Designing a nanobody against a Flavobacteriales ribonuclease P protein

The target is the ribonuclease P protein component of a Flavobacteriales bacterium.

Target sequence: MFSFHKQERLNNKKRINKLFRSGKFFSQEPFQIYWLETKQEKNIIELLVSVPKKNIKFAVNRNIIKRMVKEAYRLNKKALQEQVNREKKSFSVAIIYMNNKIPSYLYVEKKIKLILERFTTII

Starting nanobody, numbered sequentially along the chain: QVQLQESGGGLVQAGGSLRLSCAASGRTFILEDMGWFRQAPGKEREFVAAVDLSDGSTYYADSVKGRFTISRDNAKNTVFLQMNSLKPEDTAVYYCAGLAYDGDPRDEESIVYWGKGTQVTVSS

All the structures and outcomes described here are model predictions, and none comes from an experiment.

1. The first design combines E32D in CDR1 with Y113H in CDR3, and the predicted consequence for complex formation is a large loss. In the starting nanobody, Glu32 packs against target Pro52, while Tyr113 lies on target Phe20 and hydrogen-bonds to its backbone. Both replacements are shorter and may fall short of those partners. The mutant cannot be placed on the target with confidence, however, so we can neither inspect its contacts nor say which mutation matters. The starting sequence remains the working design.

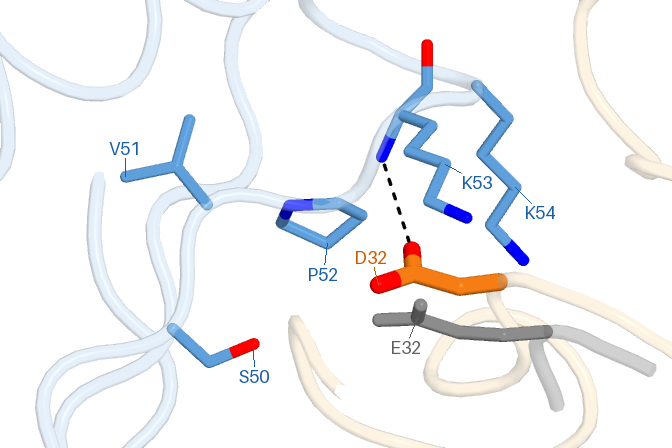
E32D beside target Pro52, Lys53 and Lys54, with the old side chain in gray, the new one in orange and target residues in blue. Dashes in these pictures mark polar contacts in a single prediction; the discussion ignores those that don't recur across predictions.

2. For R27D in CDR1 together with D107E in CDR3, the computed verdict is strongly unfavorable. The binder's Arg27 packs on target Phe25 and hydrogen-bonds to target Gln32 and Tyr34, all on strands, while its Asp107 forms a salt bridge with target Lys13. Glutamate keeps the charge at 107, but aspartate at 27 gives up both arginine's reach and its hydrogen-bond donors. That makes R27D the likelier culprit, though no reliable complex emerges to check the idea against. Neither mutation is kept.

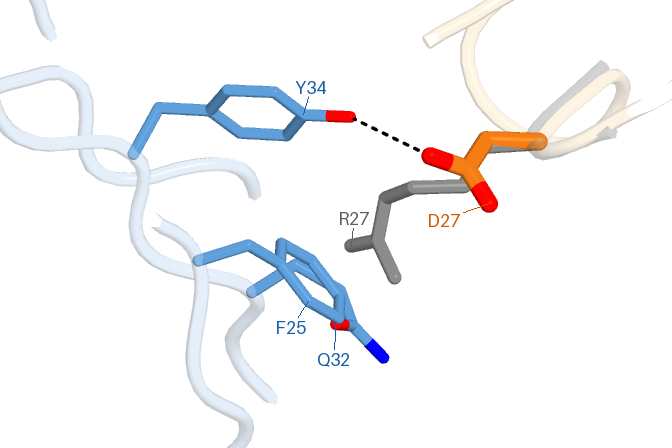
R27D with target Phe25, Gln32 and Tyr34.

3. The D107N variant is predicted to bind more weakly than the working design. Asparagine is about the size of aspartate but carries no charge, and the salt bridge to target Lys13 dwindles to a glancing contact. This suggests that the charge pairing contributes something a neutral polar group cannot supply. Asp107 stays.

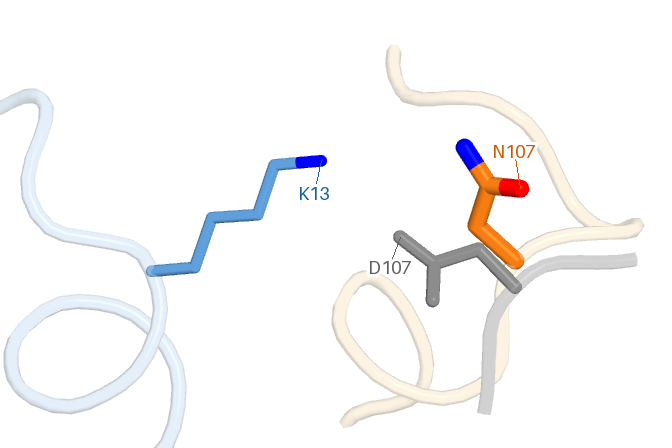
D107N and target Lys13.

4. Next comes I30Y in CDR1, and its modelled effect on binding is a loss. Ile30 sits against a largely hydrophobic patch formed by target Phe20, Tyr34 and Ile96. Tyrosine keeps those partners and adds a hydrogen bond to Tyr34. Nearby, the binder's Phe29 trades target Gln32 for Asn55, and its Leu31 loses a backbone hydrogen bond to target Lys54. Binder Asp33 gains a salt bridge to target Lys53, and the backbone of binder Ile111 gains a hydrogen bond to target Asn17. The larger ring may be shifting CDR1 at a cost these additions do not repay. We keep isoleucine.

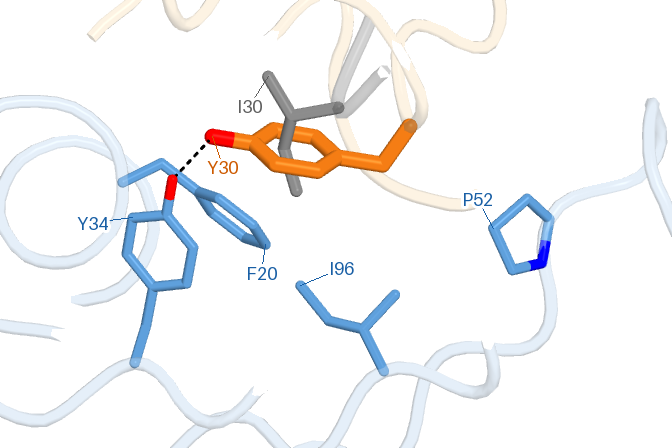
I30Y among target Phe20, Tyr34, Pro52 and Ile96.

5. With I30K in CDR1 and S54A in CDR2, the prediction is very unfavorable. Lysine would bring a positive charge to the hydrophobic patch that Ile30 occupies, on a target already rich in lysine and arginine. Alanine removes the hydroxyl of Ser54, which packs against target Lys53 and Lys54. Burying a charge looks the more damaging change, but the two are not separated and the position of the mutant on the target is uncertain. The working design is unchanged.

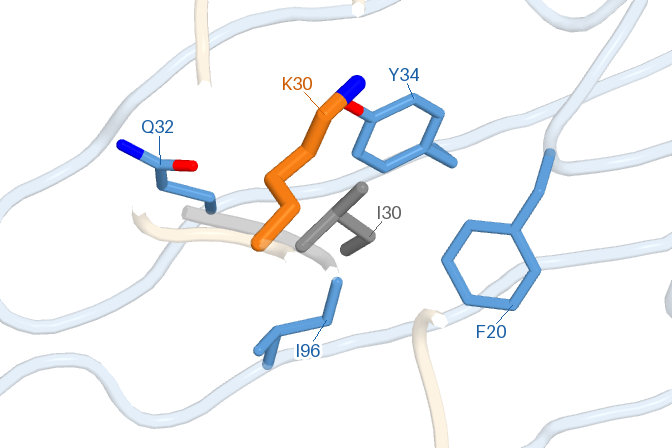
I30K with target Phe20, Gln32, Tyr34 and Ile96.

6. The V112T variant, in CDR3, is expected to hold the target more tightly than the working design. Val112 packs on Asn17 and Phe20 of a target helix, and its backbone hydrogen-bonds to target Arg21. Threonine has nearly the same shape, with a hydroxyl in place of a methyl. It gives up Phe20, keeps the other contacts and adds a hydrogen bond to Asn17, which the backbone of binder Ile111 now engages too. A small polar group seems a better match for that amide. V112T enters the working design.

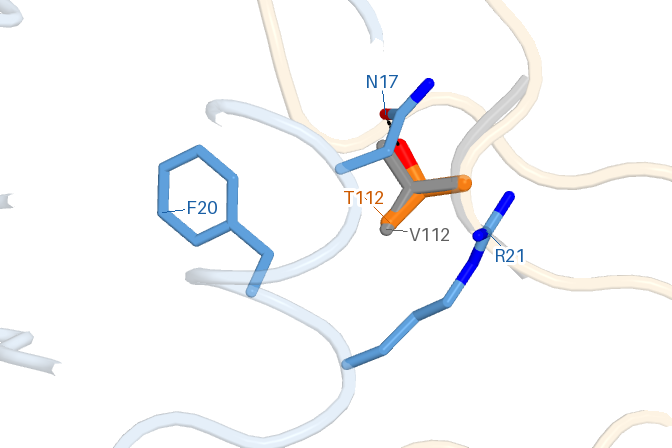
V112T against target Asn17, Phe20 and Arg21.

7. R27K is computed to bring a large loss in complex formation. Lysine preserves the positive charge and still packs on target Phe25, but the hydrogen bonds to target Gln32 and Tyr34 disappear. The binder's Gln1 also comes off Phe25, while its Thr28 picks up a backbone hydrogen bond to target Lys54. Charge alone is evidently not enough here. The likely requirement is arginine's flat guanidinium group, which can donate hydrogen bonds in several directions at once, and Arg27 is retained.

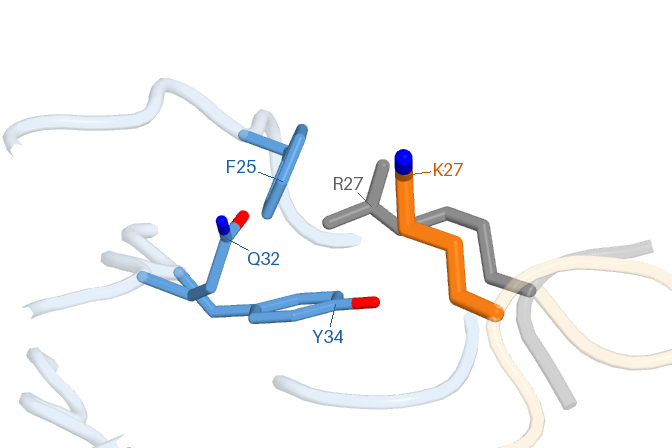
R27K next to target Phe25, Gln32 and Tyr34.

8. For R27F paired with Y113W, the modelled verdict is heavily unfavorable. Phenylalanine at 27 only brushes target Gln32 and Tyr34, cannot hydrogen-bond to them, and does not keep the packing on target Phe25. Tyr113 in the working design packs on target Phe20 and Arg21 and bonds to the Phe20 backbone, whereas tryptophan retains only the Phe20 packing. Binder Ser54 also loses touch with target Lys54. Each mutation removes polar contacts, so either could be responsible, and both are dropped.

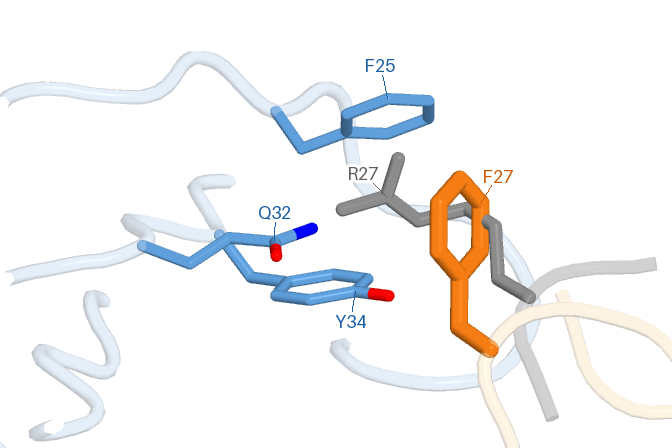
R27F with target Phe25, Gln32 and Tyr34.

9. The design carrying E32Y and, in CDR3, I111W is predicted to bind much more weakly than the working design. Glu32 by now only grazes target Ser50 and Pro52, and tyrosine looks locally better, hydrogen-bonding to the first and packing on the second. At 111, however, tryptophan loses the backbone hydrogen bond to target Asn17. The binder's Gln1 also lets go of target Gly23 and Phe25. One or both bulky rings may be changing how the whole nanobody sits. Neither is carried forward.

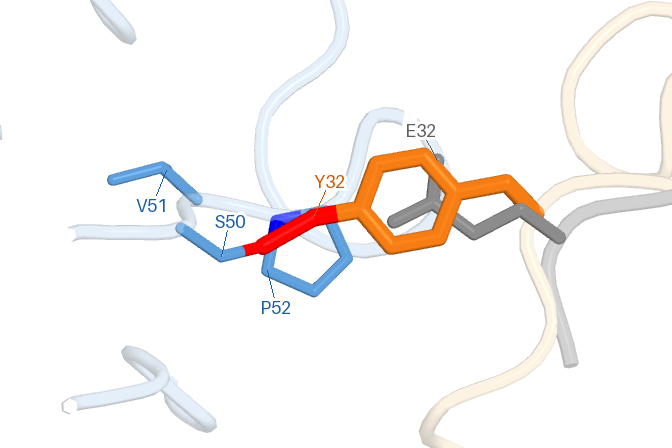
E32Y beside target Ser50, Val51 and Pro52.

10. E32L with S54G gives a predicted gain in complex formation. Leucine turns the marginal contact of Glu32 into packing on target Pro52, whose nonpolar ring should suit a hydrocarbon side chain better than a carboxylate. Glycine at 54 gives up serine's packing on target Lys53 and Lys54, barely reaching the latter. Its neighbor in the binder, Asp55, now packs on Lys53 as well as pairing with its charge, perhaps because glycine lets CDR2 adjust. We cannot divide the credit, and both mutations join the working design.

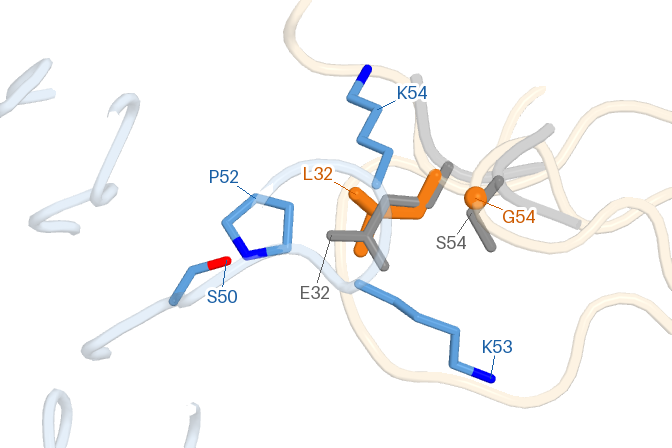
S54G and E32L with target Ser50, Pro52, Lys53 and Lys54.

11. Looking at D33A in CDR1 with Y101W in CDR3, the computed verdict is favorable. Position 33 has no consistent contact with the target as either aspartate or alanine. Tyr101 in the working design packs only on target Ile16, whereas tryptophan spreads across Lys13, Ile16 and Phe20 of the target helix and hydrogen-bonds to its Asn17. An indole offers both a broad nonpolar face and an NH donor, which fits this mixed surface. The contacts point to Y101W, though D33A could be helping indirectly, and both are carried forward.

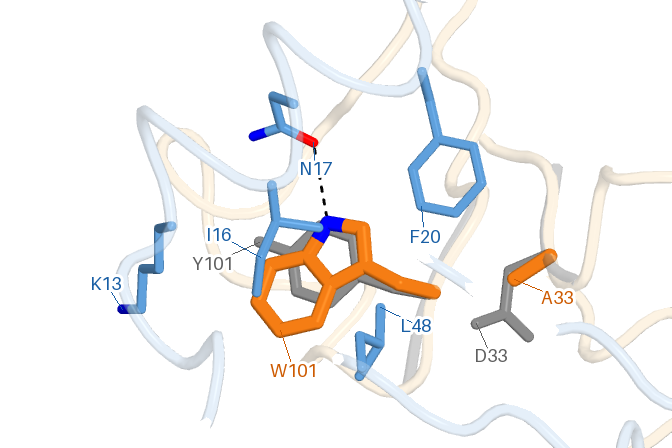
Y101W and D33A with target Lys13, Ile16, Asn17, Phe20 and Leu48.

12. With D102E and E109D, both in CDR3, the modelled binding is about as strong as in the working design. The longer glutamate at 102 converts a faint contact with target Lys66 into a salt bridge. Residue 109 hydrogen-bonds to target Asn17 through its backbone, and this survives the shortening. Why the new salt bridge brings no net benefit is unclear; it may be worth little in water, or E109D may offset it. The working design stays as it is.

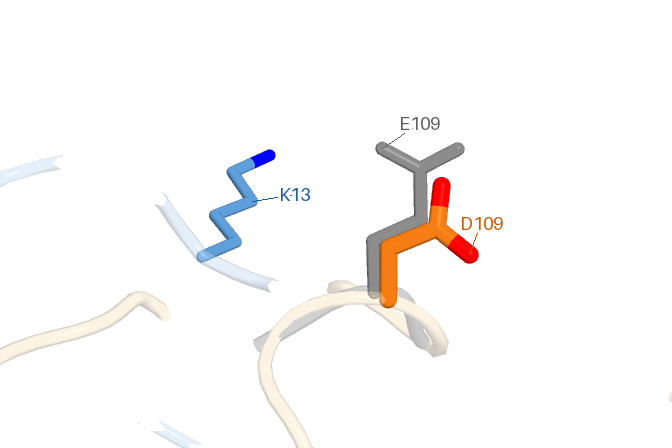
E109D near target Lys13.

13. L53Y in CDR2, combined with the reversion T112V, produces a predicted loss. Residue 53 hardly reaches target Lys54 as either leucine or tyrosine. Valine at 112 regains target Phe20 but loses the hydrogen bond to target Asn17, as does the backbone of binder Ile111. The binder also loses the salt bridge from Asp52 to target Lys53 and the packing of Tyr113 on target Arg21. This agrees with the earlier preference for threonine, although L53Y may contribute. Both are set aside.

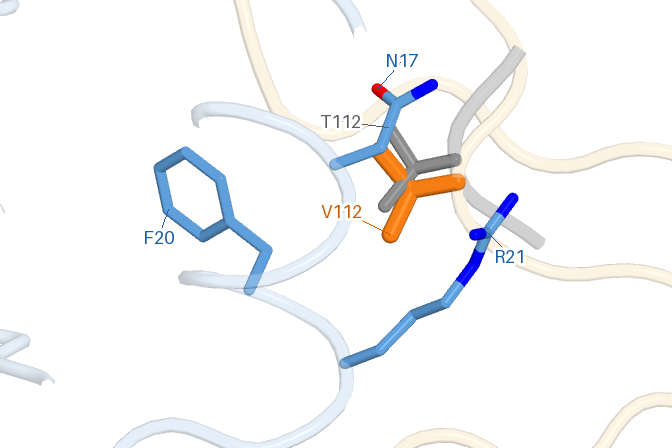
T112V against target Asn17, Phe20 and Arg21.

14. For L31Q in CDR1, the prediction is sharply unfavorable. Leu31 engages the target through a backbone hydrogen bond to Lys54, so its side chain might seem dispensable. Yet Gln31 makes no lasting contact, binder Arg27 loses its hydrogen bond to target Gln32, and binder Gln1 leaves target Gly23 and Phe25. A plausible reading is that the leucine side chain holds CDR1 in the shape that presents these groups. Leu31 stays.

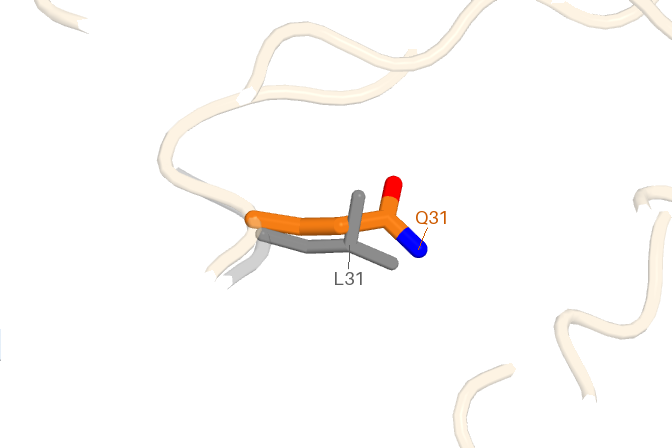
Close-up of L31Q, with no target residue near enough to be drawn.

15. The variant with S110A and T112I, both in CDR3, is expected to bind far more weakly than the working design. Ser110 only skims target Lys13 and Asn17, and alanine makes no steady contact. Isoleucine at 112 packs on target Asn17, Phe20 and Arg21 and keeps its backbone bond to Arg21, but it has no hydroxyl to offer Asn17. The binder's Trp101 and Glu109 lose their hydrogen bonds to Asn17 too, and its Gln1 loses the bond to target Gly23. The wider packing apparently cannot make up for this, and neither mutation is kept.

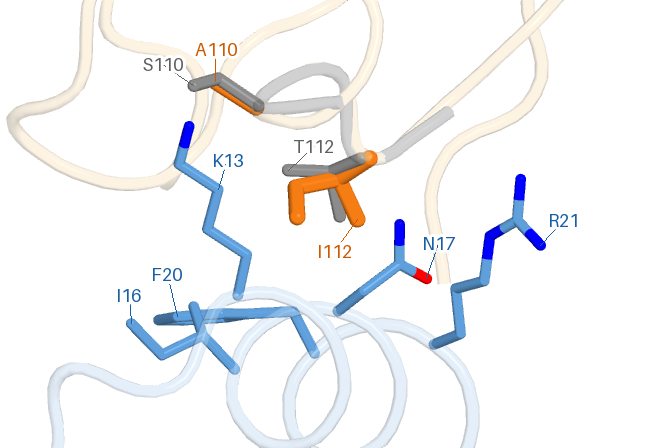
T112I and S110A along target Lys13, Ile16, Asn17, Phe20 and Arg21.

16. T112I on its own gives a large computed loss. Isoleucine packs on target Asn17 and Phe20 and keeps the backbone bond to target Arg21, but threonine's hydrogen bond to Asn17 is gone. Binder Trp101 again loses its bond to Asn17, and binder Ile111 loses its backbone bonds to both Asn17 and Arg21. So T112I needs no help from S110A to do harm. Beyond lacking the hydroxyl, the bigger side chain probably nudges CDR3 out of register with the helix. Thr112 is retained.

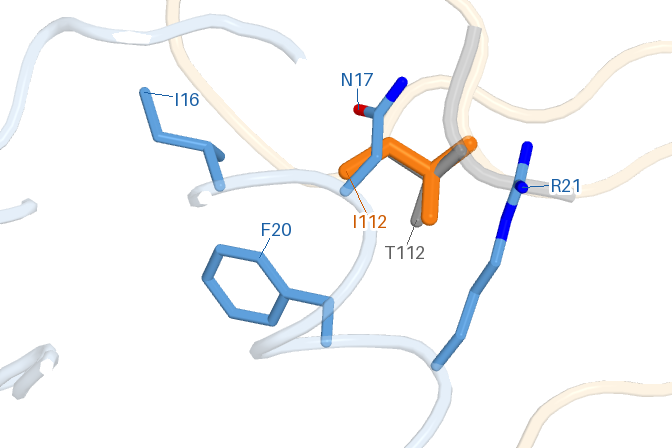
T112I with target Ile16, Asn17, Phe20 and Arg21.

17. For L53T with S110K, the modelled verdict is strongly unfavorable. Threonine at 53 is as peripheral to target Lys54 as leucine was. Lysine at 110 packs against target Lys13, bringing like charges close together. Binder Glu109 gains a salt bridge to Lys13, but binder Ile111 loses its backbone bond to target Arg21 and binder Gln1 its packing on target Phe25. Repulsion is the natural suspect, though an effect of L53T cannot be excluded. Neither mutation is adopted.

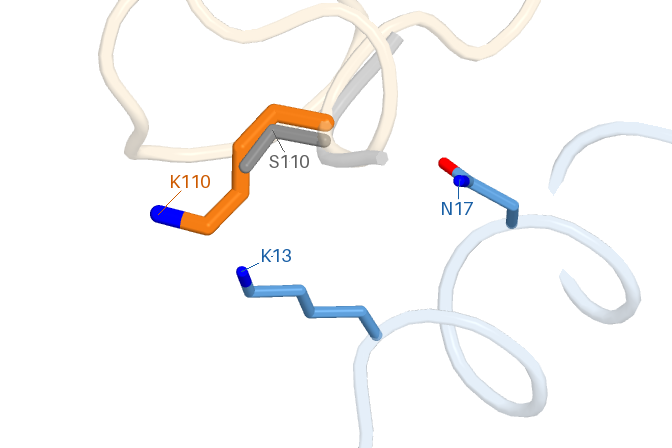
S110K beside target Lys13 and Asn17.

The best design overall is the one reached in design 11, carrying E32L, D33A, S54G, Y101W and V112T. It is predicted to bind far better than the starting nanobody, and its interface is modelled with confidence.

Final sequence: QVQLQESGGGLVQAGGSLRLSCAASGRTFILLAMGWFRQAPGKEREFVAAVDLGDGSTYYADSVKGRFTISRDNAKNTVFLQMNSLKPEDTAVYYCAGLAWDGDPRDEESITYWGKGTQVTVSS

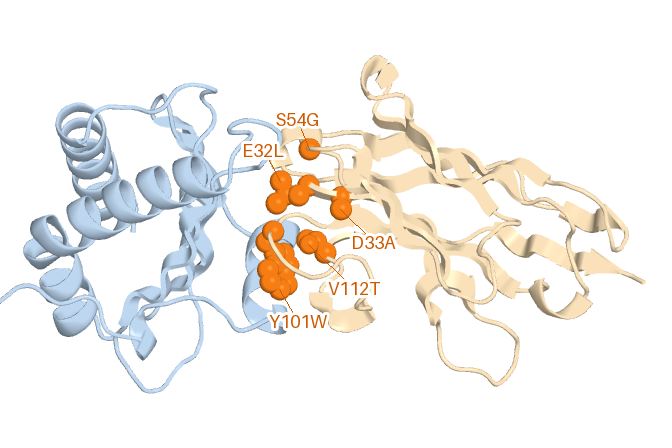
The whole final complex, with the target in pale blue, the binder in pale orange and the side chains that differ from the start as orange spheres.

Against this target, the predictions favor a CDR3 that covers the helix from Lys13 to Arg21 while satisfying its polar groups, particularly Asn17. That means a small hydroxyl side chain at binder position 112, an acid at 107 for target Lys13, and aromatic residues at 101 and 113, here tryptophan and tyrosine, against target Phe20. The backbone of binder residues 109, 111 and 112 supplies further hydrogen bonds to the helix.

In CDR1, the predictions favor arginine at 27 for target Phe25, Gln32 and Tyr34, and a compact hydrophobic residue at 30 for target Phe20, Tyr34 and Ile96. Leucine is preferred at 31, probably to shape the loop. The best design also sets Phe29 against target Gln32 and Met98, Leu32 against target Pro52, and the CDR2 acids Asp52 and Asp55 around target Lys53, with glycine at 54.

The predictions argue against replacing Arg27 even with lysine, neutralizing Asp107, making position 31 polar, or enlarging positions 30 and 112. More tentatively, they disfavor positive charge at 30 or 110. An added contact is no guarantee of better predicted binding, especially when it comes at the expense of the hydrogen bonds already holding CDR1 and CDR3 against the target.